# An antibody Fv against an Alicyclobacillus site-specific integrase

Target integrase, possibly a single domain, whose residues carry no prefix below: MRLSVASDRFLTVRAQEGYSPYTIRAYRLQHTMLIRDLGDVDIDTVTLDQLREHLNHHMNLKPASLGHKVRAIKSLFKWLVEEEYLLRNPTLKLNRS

Starting Fv, with heavy (HC) and light (LC) chains each numbered sequentially: VH: EVKLHQSGAELVNPGASVKISCKAPGYTSLGFVIEWVKQRPGHGLEWIGEIYLIVGLSNYNEKFKDKATFTADTSSNTAYMQLSSLTSDDSAVYYCAKEDIRYWGQGTTVTVSS VL: DIELTQSPSSMYASLGERVTITCKASQDVESVFNWFQQKPGKSPKTLIYHDHKLMDGVPSRFSGSGSGQDYSLIISSLEFEDMGIYYCLQITEDPGTFGGGTKLELK

A model of the two together, with the target as the first chain:
């Protein structure tokens, strides 16, 4: 499963759960930036080191903005594991900087 | 070039409604989001809002939330914008765009008769 | 709303000249900041997207630079076909907003 497909499925489910259009847009933009940096790779190939490098490219963000980025990424991968699309969650040790 | 195809020009009476279509080529890419943009002389370009086609959610610029309504037909990859209660201020060229405004439609001219 | 201030509003330039158009945002807009060109009676054509990425089919003489609040569009060597109006835009924040445009004319 490509990252783009995973993001679309996740956001579809969150929308059906009553998440606001504003929240869905915010997540989509963060997932789009992740895909821009990593490429539209298969979710199985995403590593913690790649996610840390993604955060390092955006170290100039304010702490709150970086926190939003981390939460958006963690939310996606946590959901992928819960739904059994992914065996291991690469984001468990992902933190600000 | 990937192109969006919009419906033709509209000449309409004040107080009427108009529905503009935007047909996108088949999408398998990131976030099927269609942006809507208004352009008229003296007022520049204005972002009306967006619809996330696969999710079926819309975000509106507050200035347009009572003017514009977005819908979509995902089976035909077509987005729609309805403009209601038309006035002369609604006379403009309206564009759809996709993929974070990377690709633009050809525009639809709406003329509200005075 | 985020204000995008484009400079200059119009300019004349000679063929082969290096052209720089600037866009200043009222706050940080890094992520979805684009440049597009519009010719009279035509639809817009995106040149630069996601801050610095060049659209396929756009000549390499076009480039985008800057980050955060300060962005520039650069044409390294002006060609006749580059005449038109250039705009910056952002959709990083809701609502999306546009610059006022820069009209580029041949000297």
């Amino acid at each position: 499963m490509r990252l783009s497909v995973a993001s679309d499925r996740f956001l579809t489910v969150r929308a059906q759960e009553g998440y606001s259009p504003y929240t869905i847009r915010a997540y989509r933009l963060q997932h789009t930036m992740l895909i821009r940096d990593l490429g539209d790779v298969d979710i199985d190939t995403v590593t913690l080191d790649q996610l840390r490098e993604h955060l390092n490219h955006h170290m100039n963000l304010k702490p709150a903005s970086l926190g939003h980025k981390v939460r958006a990424i963690k939310s996606l991968f946590k959901w992928l594991v819960e739904e059994e699309y992914l065996l291991r969650n690469p984001t468990l040790k992902l933190n600000r900087s | 070039e990937v192109k969006l195809h919009q419906s033709g020009a509209e000449l309409v009476n004040p107080g009427a409604s108009v529905k503009i279509s935007c047909k996108a080529p088949g999408y398998t890419s990131l976030g099927f989001v269609i942006e809507w943009v208004k352009q008229r002389p003296g007022h520049g370009l204005e972002w009306i809002g967006e619809i996330y086609l696969i999710v079926g959610l819309s975000n509106y610029n507050e200035k347009f939330k009572d003017k514009a309504t977005f819908t979509a037909d995902t089976s035909s990859n077509t987005a729609y914008m309805q403009l209601s209660s038309l006035t002369s201020d609604d006379s403009a060229v309206y564009y759809c765009a996709k993929e974070d405004i990377r690709y633009w439609g050809q525009g639809t001219t709406v003329t509200v008769s005075s | 709303d985020i204000e995008l201030t484009q400079s200059p509003s119009s300019m004349y330039a000679s063929l082969g000249e290096r052209v720089t158009i600037t866009c200043k945002a009222s706050q940080d807009v890094e992520s979805v900041f684009n440049w597009f060109q519009q010719k009279p009676g035509k639809s817009p054509k995106t040149l630069i997207y996601h801050d610095h990425k060049l659209m396929d089919g756009v000549p390499s003489r076009f480039s985008g630079s800057g980050s955060g609040q300060d962005y520039s569009l650069i044409i390294s060597s002006l060609e006749f076909e580059d005449m038109g109006i250039y705009y910056c835009l952002q959709i990083t924040e809701d609502p999306g907003t546009f610059g006022g445009g820069t009209k580029l004319e041949l000297k």

Every structure, gain, loss and neutral effect described here is a computational estimate rather than a measurement.

## 1. HC Y52F

The predicted effect of HC Y52F on binding is favorable. In CDR-H2, the tyrosine hydrogen-bonds to D8 and rests against L11, I24 and R28. Phenylalanine gives up D8 and L11 and lies along I24, R25 and R28. HC E50 loses its salt bridge to R28, while HC L30 gains contact with R28 and T32. A plain ring may settle better against isoleucine and the nonpolar stems of the arginines. This mutant becomes the baseline.

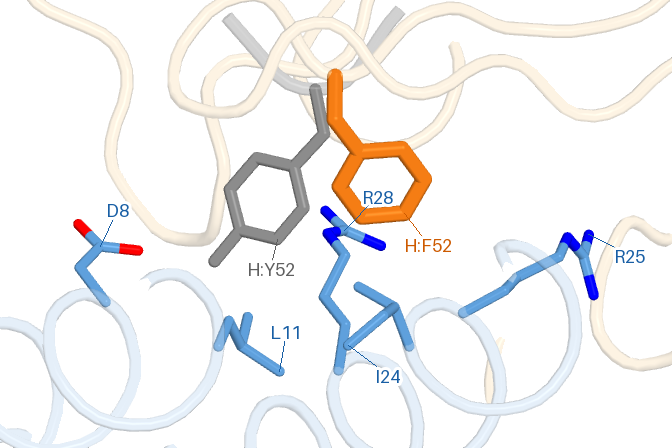
HC Y52F with target D8, L11, I24, R25 and R28, showing the old side chain in gray, the new in orange and the target's residues in blue. Each close-up shows one of several predicted models, with close polar atoms joined by dashes; the discussion ignores those that don't recur across predictions.

## 2. LC G96S

With LC G96S, the Fv is predicted to bind much less readily. The CDR-L3 glycine has no lasting contact, whereas serine hydrogen-bonds to R25, and HC E50 regains its bridge to R28. However, HC L30 lets go of R28 and HC G31 loses its backbone bond to D8. Even a small side chain here may shift the pose at a cost the new bonds cannot repay.

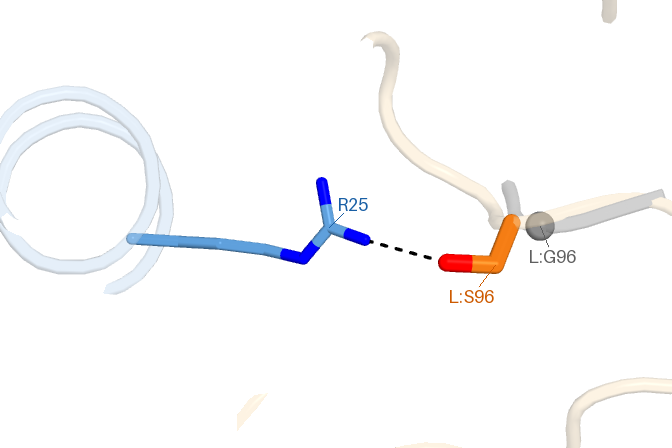
LC G96S with target R25.

## 3. HC L30R

Mutant HC L30R is predicted to be strongly affinity-lowering. This CDR-H1 leucine nestles against R28, T32 and I35, with backbone hydrogen bonds to D8 and R28. Arginine retains I35 and the bond to R28, and adds a hydrogen bond to T32. But it loses the D8 bond and brings its positive charge close to R28, so repulsion and a poorer fit probably both contribute.

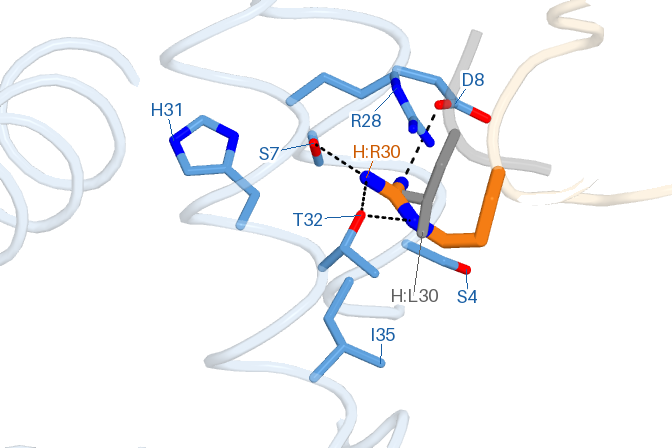
HC L30R with target residues including D8, R28, T32 and I35.

## 4. HC L30Y

Once HC L30Y is made, the modelled interaction is severely undermined. Tyrosine keeps none of the leucine's contacts and leans on T12 instead. HC V55 loses T12, and HC S29 gains a hydrogen bond to D8. Taken with the arginine mutant, this suggests that the site suits a compact hydrophobic side chain better than a longer one with a polar tip.

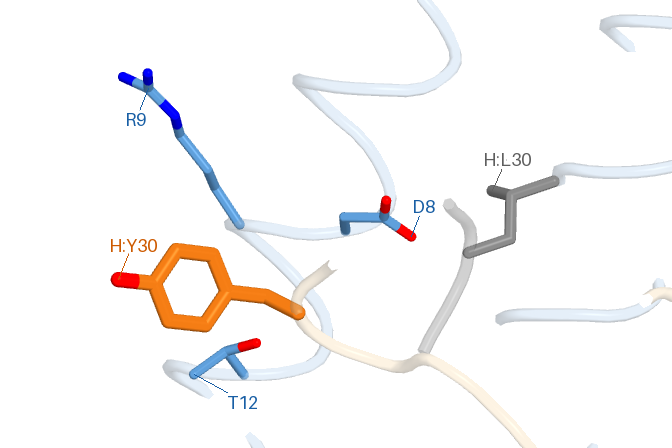
HC L30Y with target D8, R9 and T12, the old binder overlaid on the new pose.

## 5. LC H50L

LC H50L leaves the predicted interaction essentially unchanged. The CDR-L2 histidine touches M33 and makes a backbone hydrogen bond to R36. Leucine preserves that bond and trades M33 for T32 and R36, while LC D28 picks up L61, K62 and S65. Either side chain seems able to cover this stretch of helix. The baseline keeps histidine.

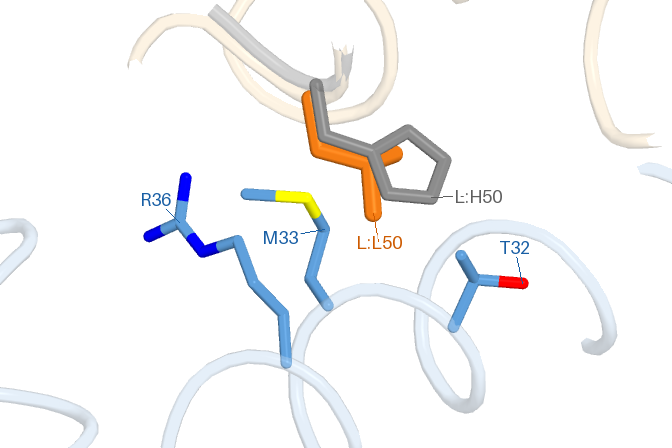
LC H50L with target T32, M33 and R36.

## 6. LC E30R

The computed effect of LC E30R on binding is detrimental. In CDR-L1, the glutamate lies against H58 and hydrogen-bonds to it. Arginine leaves H58 for L61, and HC E50 loses its close packing with R25. Reversing the charge removes a hydrogen-bond acceptor and is probably unwelcome so near R36 and K69.

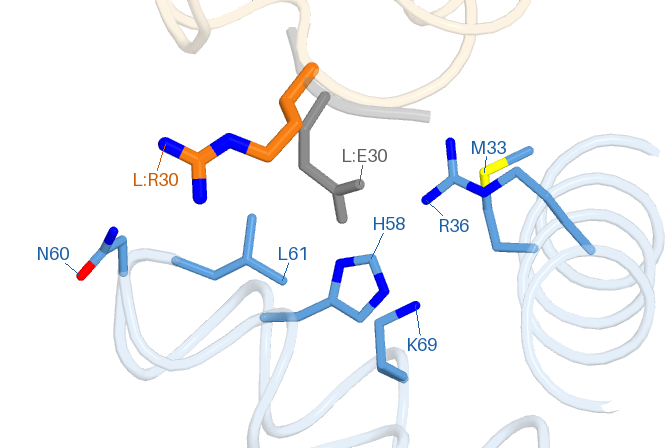
LC E30R with target residues including R36, H58, L61 and K69.

## 7. HC I54Q

Carrying HC I54Q, the Fv is expected to bind less readily. The CDR-H2 isoleucine only grazes D8 and T12, and glutamine grazes T12 alone. The clearer change is in HC L30, which loses both its packing and its backbone bond with R28. The branched hydrophobic side chain may help position the neighboring loop, since its own contacts explain little.

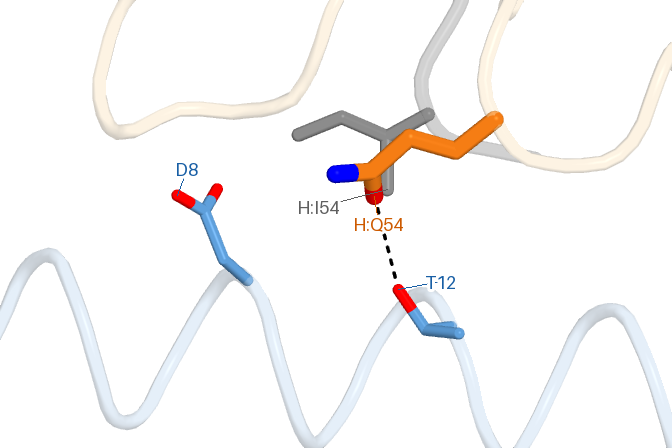
HC I54Q with target D8 and T12.

## 8. HC Y27F

Mutant HC Y27F is computed to be affinity-preserving. Neither ring makes lasting contact with the target from this CDR-H1 position, and the other contacts hold. The hydroxyl appears dispensable, but removing it offers no clear gain, so tyrosine stays.

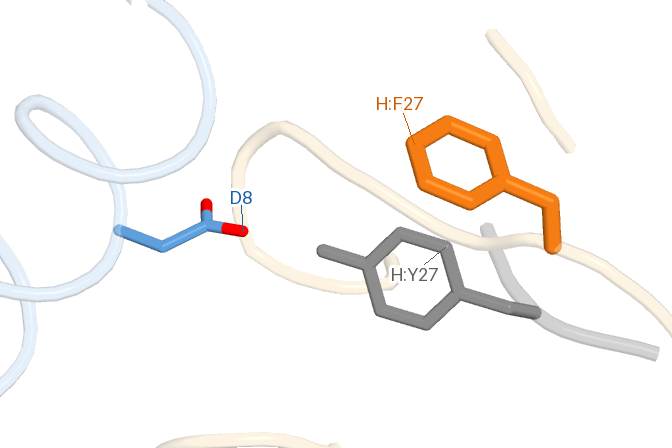
HC Y27F with target D8.

## 9. HC D100F

After the swap HC D100F, the predicted interaction is weaker. The CDR-H3 aspartate forms a salt bridge with R28, which phenylalanine exchanges for nonpolar contact with R25, R28, L29 and T32. New bridges join HC E35 to R28 and LC D28 to K62, but HC L30 and HC F52 lose their packing with R28, and LC E30 its bond to H58. Broader contact apparently does not make up for the original charge pair and the fit around it.

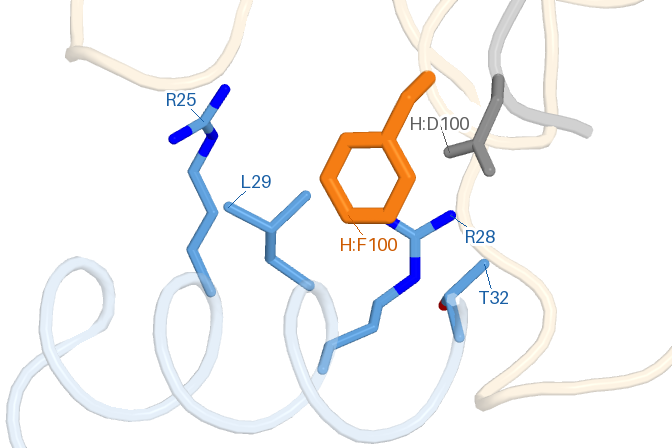
HC D100F with target R25, R28, L29 and T32.

## 10. HC G31K

HC G31K greatly weakens the modelled interaction. The CDR-H1 glycine bonds to D8 through its backbone, whereas lysine lies against D8 without forming a salt bridge. Next door, HC L30 loses T32, I35 and its backbone bond to R28. New light-chain contacts with N60, L61 and K62 do not compensate. The loop probably needs glycine's small size or backbone freedom to approach closely.

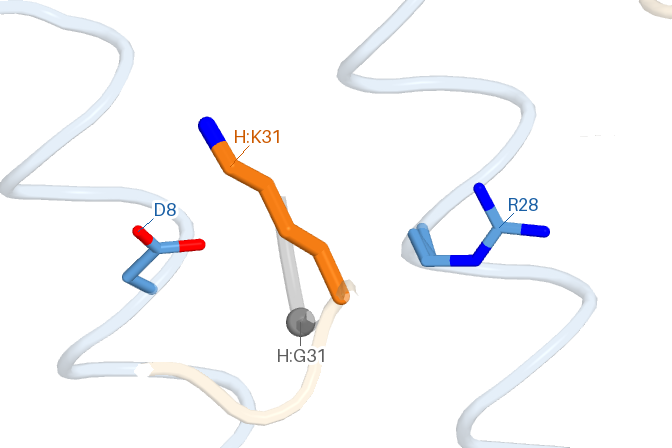
HC G31K with target D8 and R28.

## 11. LC K53D

The predicted effect of LC K53D is neutral. The CDR-L2 lysine rests against R36, and aspartate turns that contact into a salt bridge. Meanwhile LC D51 loses its own bridge to R36, and HC L30 gains S7 and H31. The arginine seems merely to change acidic partners, which would explain the lack of benefit. The swap is not kept.

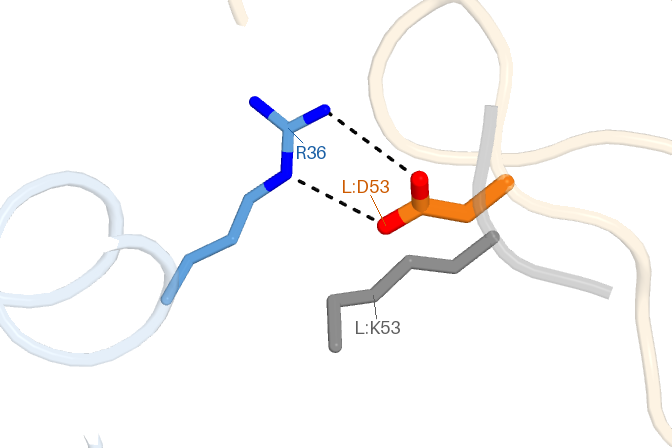
LC K53D with target R36.

## 12. HC Y27L

With HC Y27L, the Fv is predicted to bind far less readily. Leucine, like tyrosine, has no persistent target contact, yet HC L30 loses its packing against R28, T32 and I35. Because phenylalanine is tolerated here, the likely requirement is an aromatic ring that braces CDR-H1.

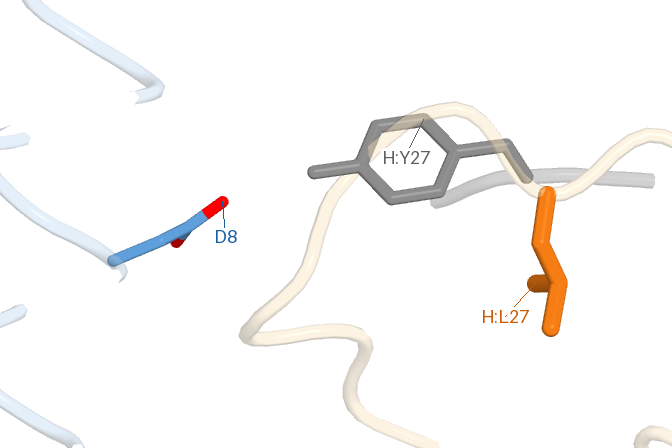
HC Y27L with target D8.

## 13. HC D100G

Mutant HC D100G is predicted to be sharply affinity-lowering. The salt bridge to R28 disappears, and glycine offers no contact in its place. HC L30 also loses its backbone bond to R28, and HC F52 its packing there. Both swaps at this position remove the charge, and phenylalanine may suffer less because it still covers the surface.

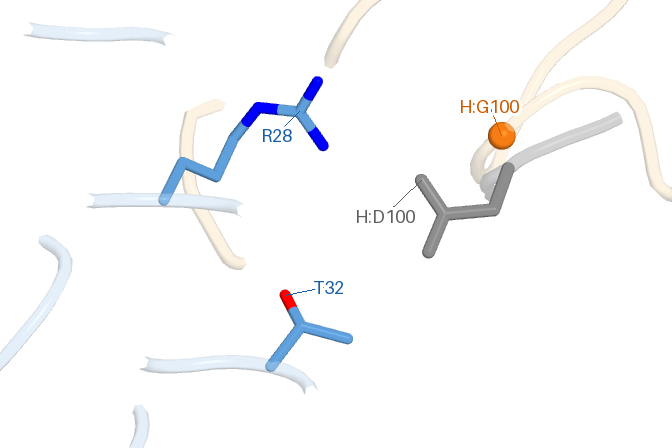
HC D100G with target R28 and T32.

## 14. LC I91Q

Once LC I91Q is made, the computed interaction is badly undermined. In the baseline, this CDR-L3 isoleucine hydrogen-bonds to R25 through its backbone. The mutant yields no reliable model of the complex, so its contacts cannot be interpreted. Isoleucine may hold the loop in shape, but that remains conjecture.

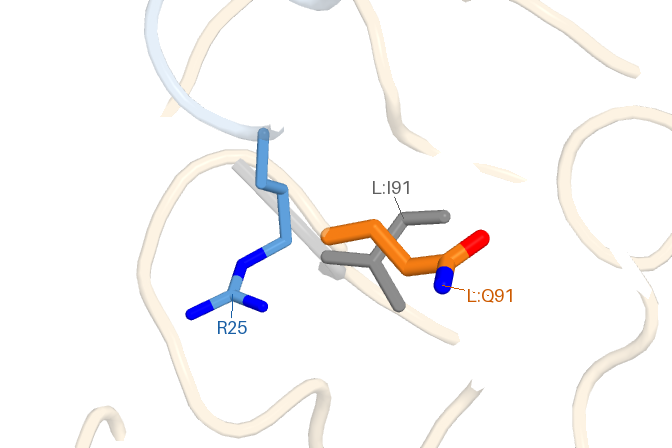
LC I91Q with target R25.

## 15. HC F52R

HC F52R markedly weakens the predicted interaction. It removes the ring lying along I24, R25 and R28, and the resulting pose is too uncertain to assign new contacts. A positive side chain among these arginines is a plausible cause, since both uncharged aromatic residues fare better here.

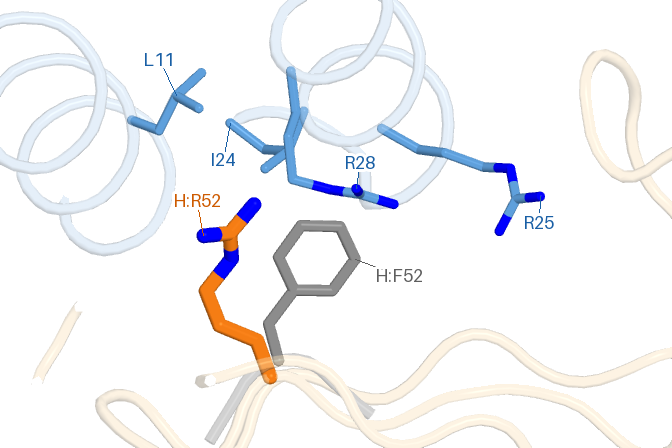
HC F52R with target L11, I24, R25 and R28.

## 16. LC D51E

The modelled effect of LC D51E on binding is neutral. Aspartate and glutamate both form a salt bridge from CDR-L2 to R36, and with glutamate LC H50 also leans on that arginine. Its flexible side chain can presumably meet an acid of either length. The baseline retains aspartate.

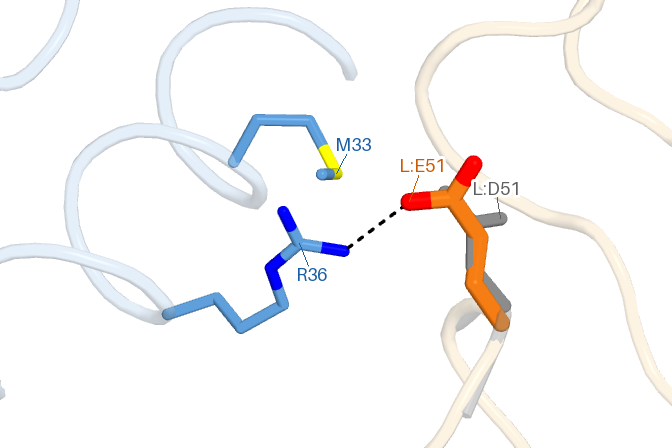
LC D51E with target M33 and R36.

## 17. LC P95L

Carrying LC P95L, the Fv is predicted to bind more readily. The CDR-L3 proline makes no lasting contact, and leucine only brushes R25. The larger changes lie elsewhere: HC D100 gains a salt bridge to R25, HC V55 reaches Q16 and LC E30 hydrogen-bonds to Q30, while HC L30 releases R28 and T32. Removing proline's backbone constraint may let the Fv settle differently. The swap joins the baseline.

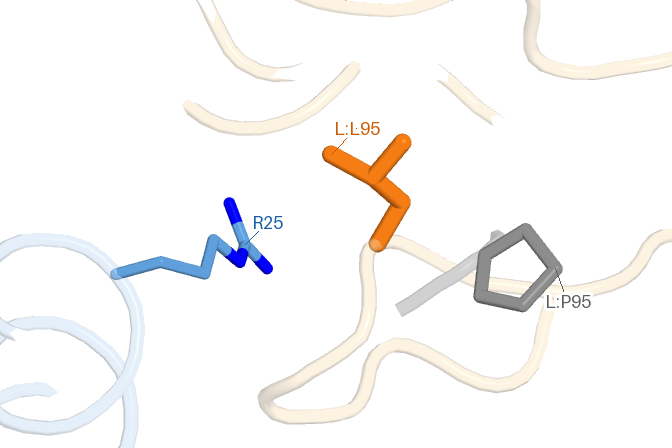
LC P95L with target R25, the old binder overlaid on the new pose.

## The resulting design

The best design combines HC Y52F and LC P95L. It is predicted to bind far better than the starting Fv, and its interface is modelled with confidence.

Final sequence: VH: EVKLHQSGAELVNPGASVKISCKAPGYTSLGFVIEWVKQRPGHGLEWIGEIFLIVGLSNYNEKFKDKATFTADTSSNTAYMQLSSLTSDDSAVYYCAKEDIRYWGQGTTVTVSS VL: DIELTQSPSSMYASLGERVTITCKASQDVESVFNWFQQKPGKSPKTLIYHDHKLMDGVPSRFSGSGSGQDYSLIISSLEFEDMGIYYCLQITEDLGTFGGGTKLELK

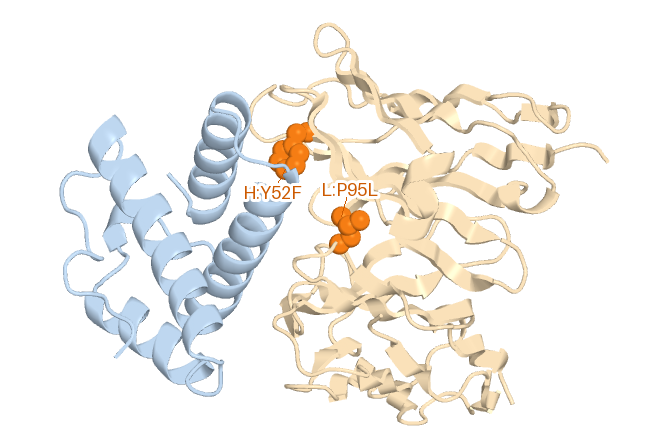
The whole final complex, with the target in pale blue, the binder in pale orange and the side chains that differ from the start as orange spheres.

## What this target wants from a binder

The predictions favor acidic side chains facing the target's basic, largely helical surface. In the final model, HC E50 and HC D100 pair with R25, LC D51 with R36, and LC E30 with K69. Either acid serves at LC 51, and another at LC 53 brings no clear gain.

Around these charges, the models favor nonpolar cover. HC F52 meets I24, with phenylalanine preferred to tyrosine. HC V55 and HC L57 cover A15, while LC V32 and LC H50 cover T32 and R36. Hydrogen bonds involving backbone atoms link HC G31 to T12, HC N59 to P21, LC S31 to R36 and LC T92 to R25.

Residues that probably shape the loops matter too. The predictions favor an aromatic ring at HC 27, glycine at HC 31 and LC 96, isoleucine at HC 54 and LC 91, and leucine over proline at LC 95. Leucine also outperforms arginine and tyrosine at HC 30, although that comparison precedes LC P95L, which removes its contacts with R28 and T32.

The changes to avoid, on these predictions, are new positive charges at HC 30, HC 31, HC 52 or LC 30, loss of the acid at HC 100, and new contacts that come at the expense of the fit around them.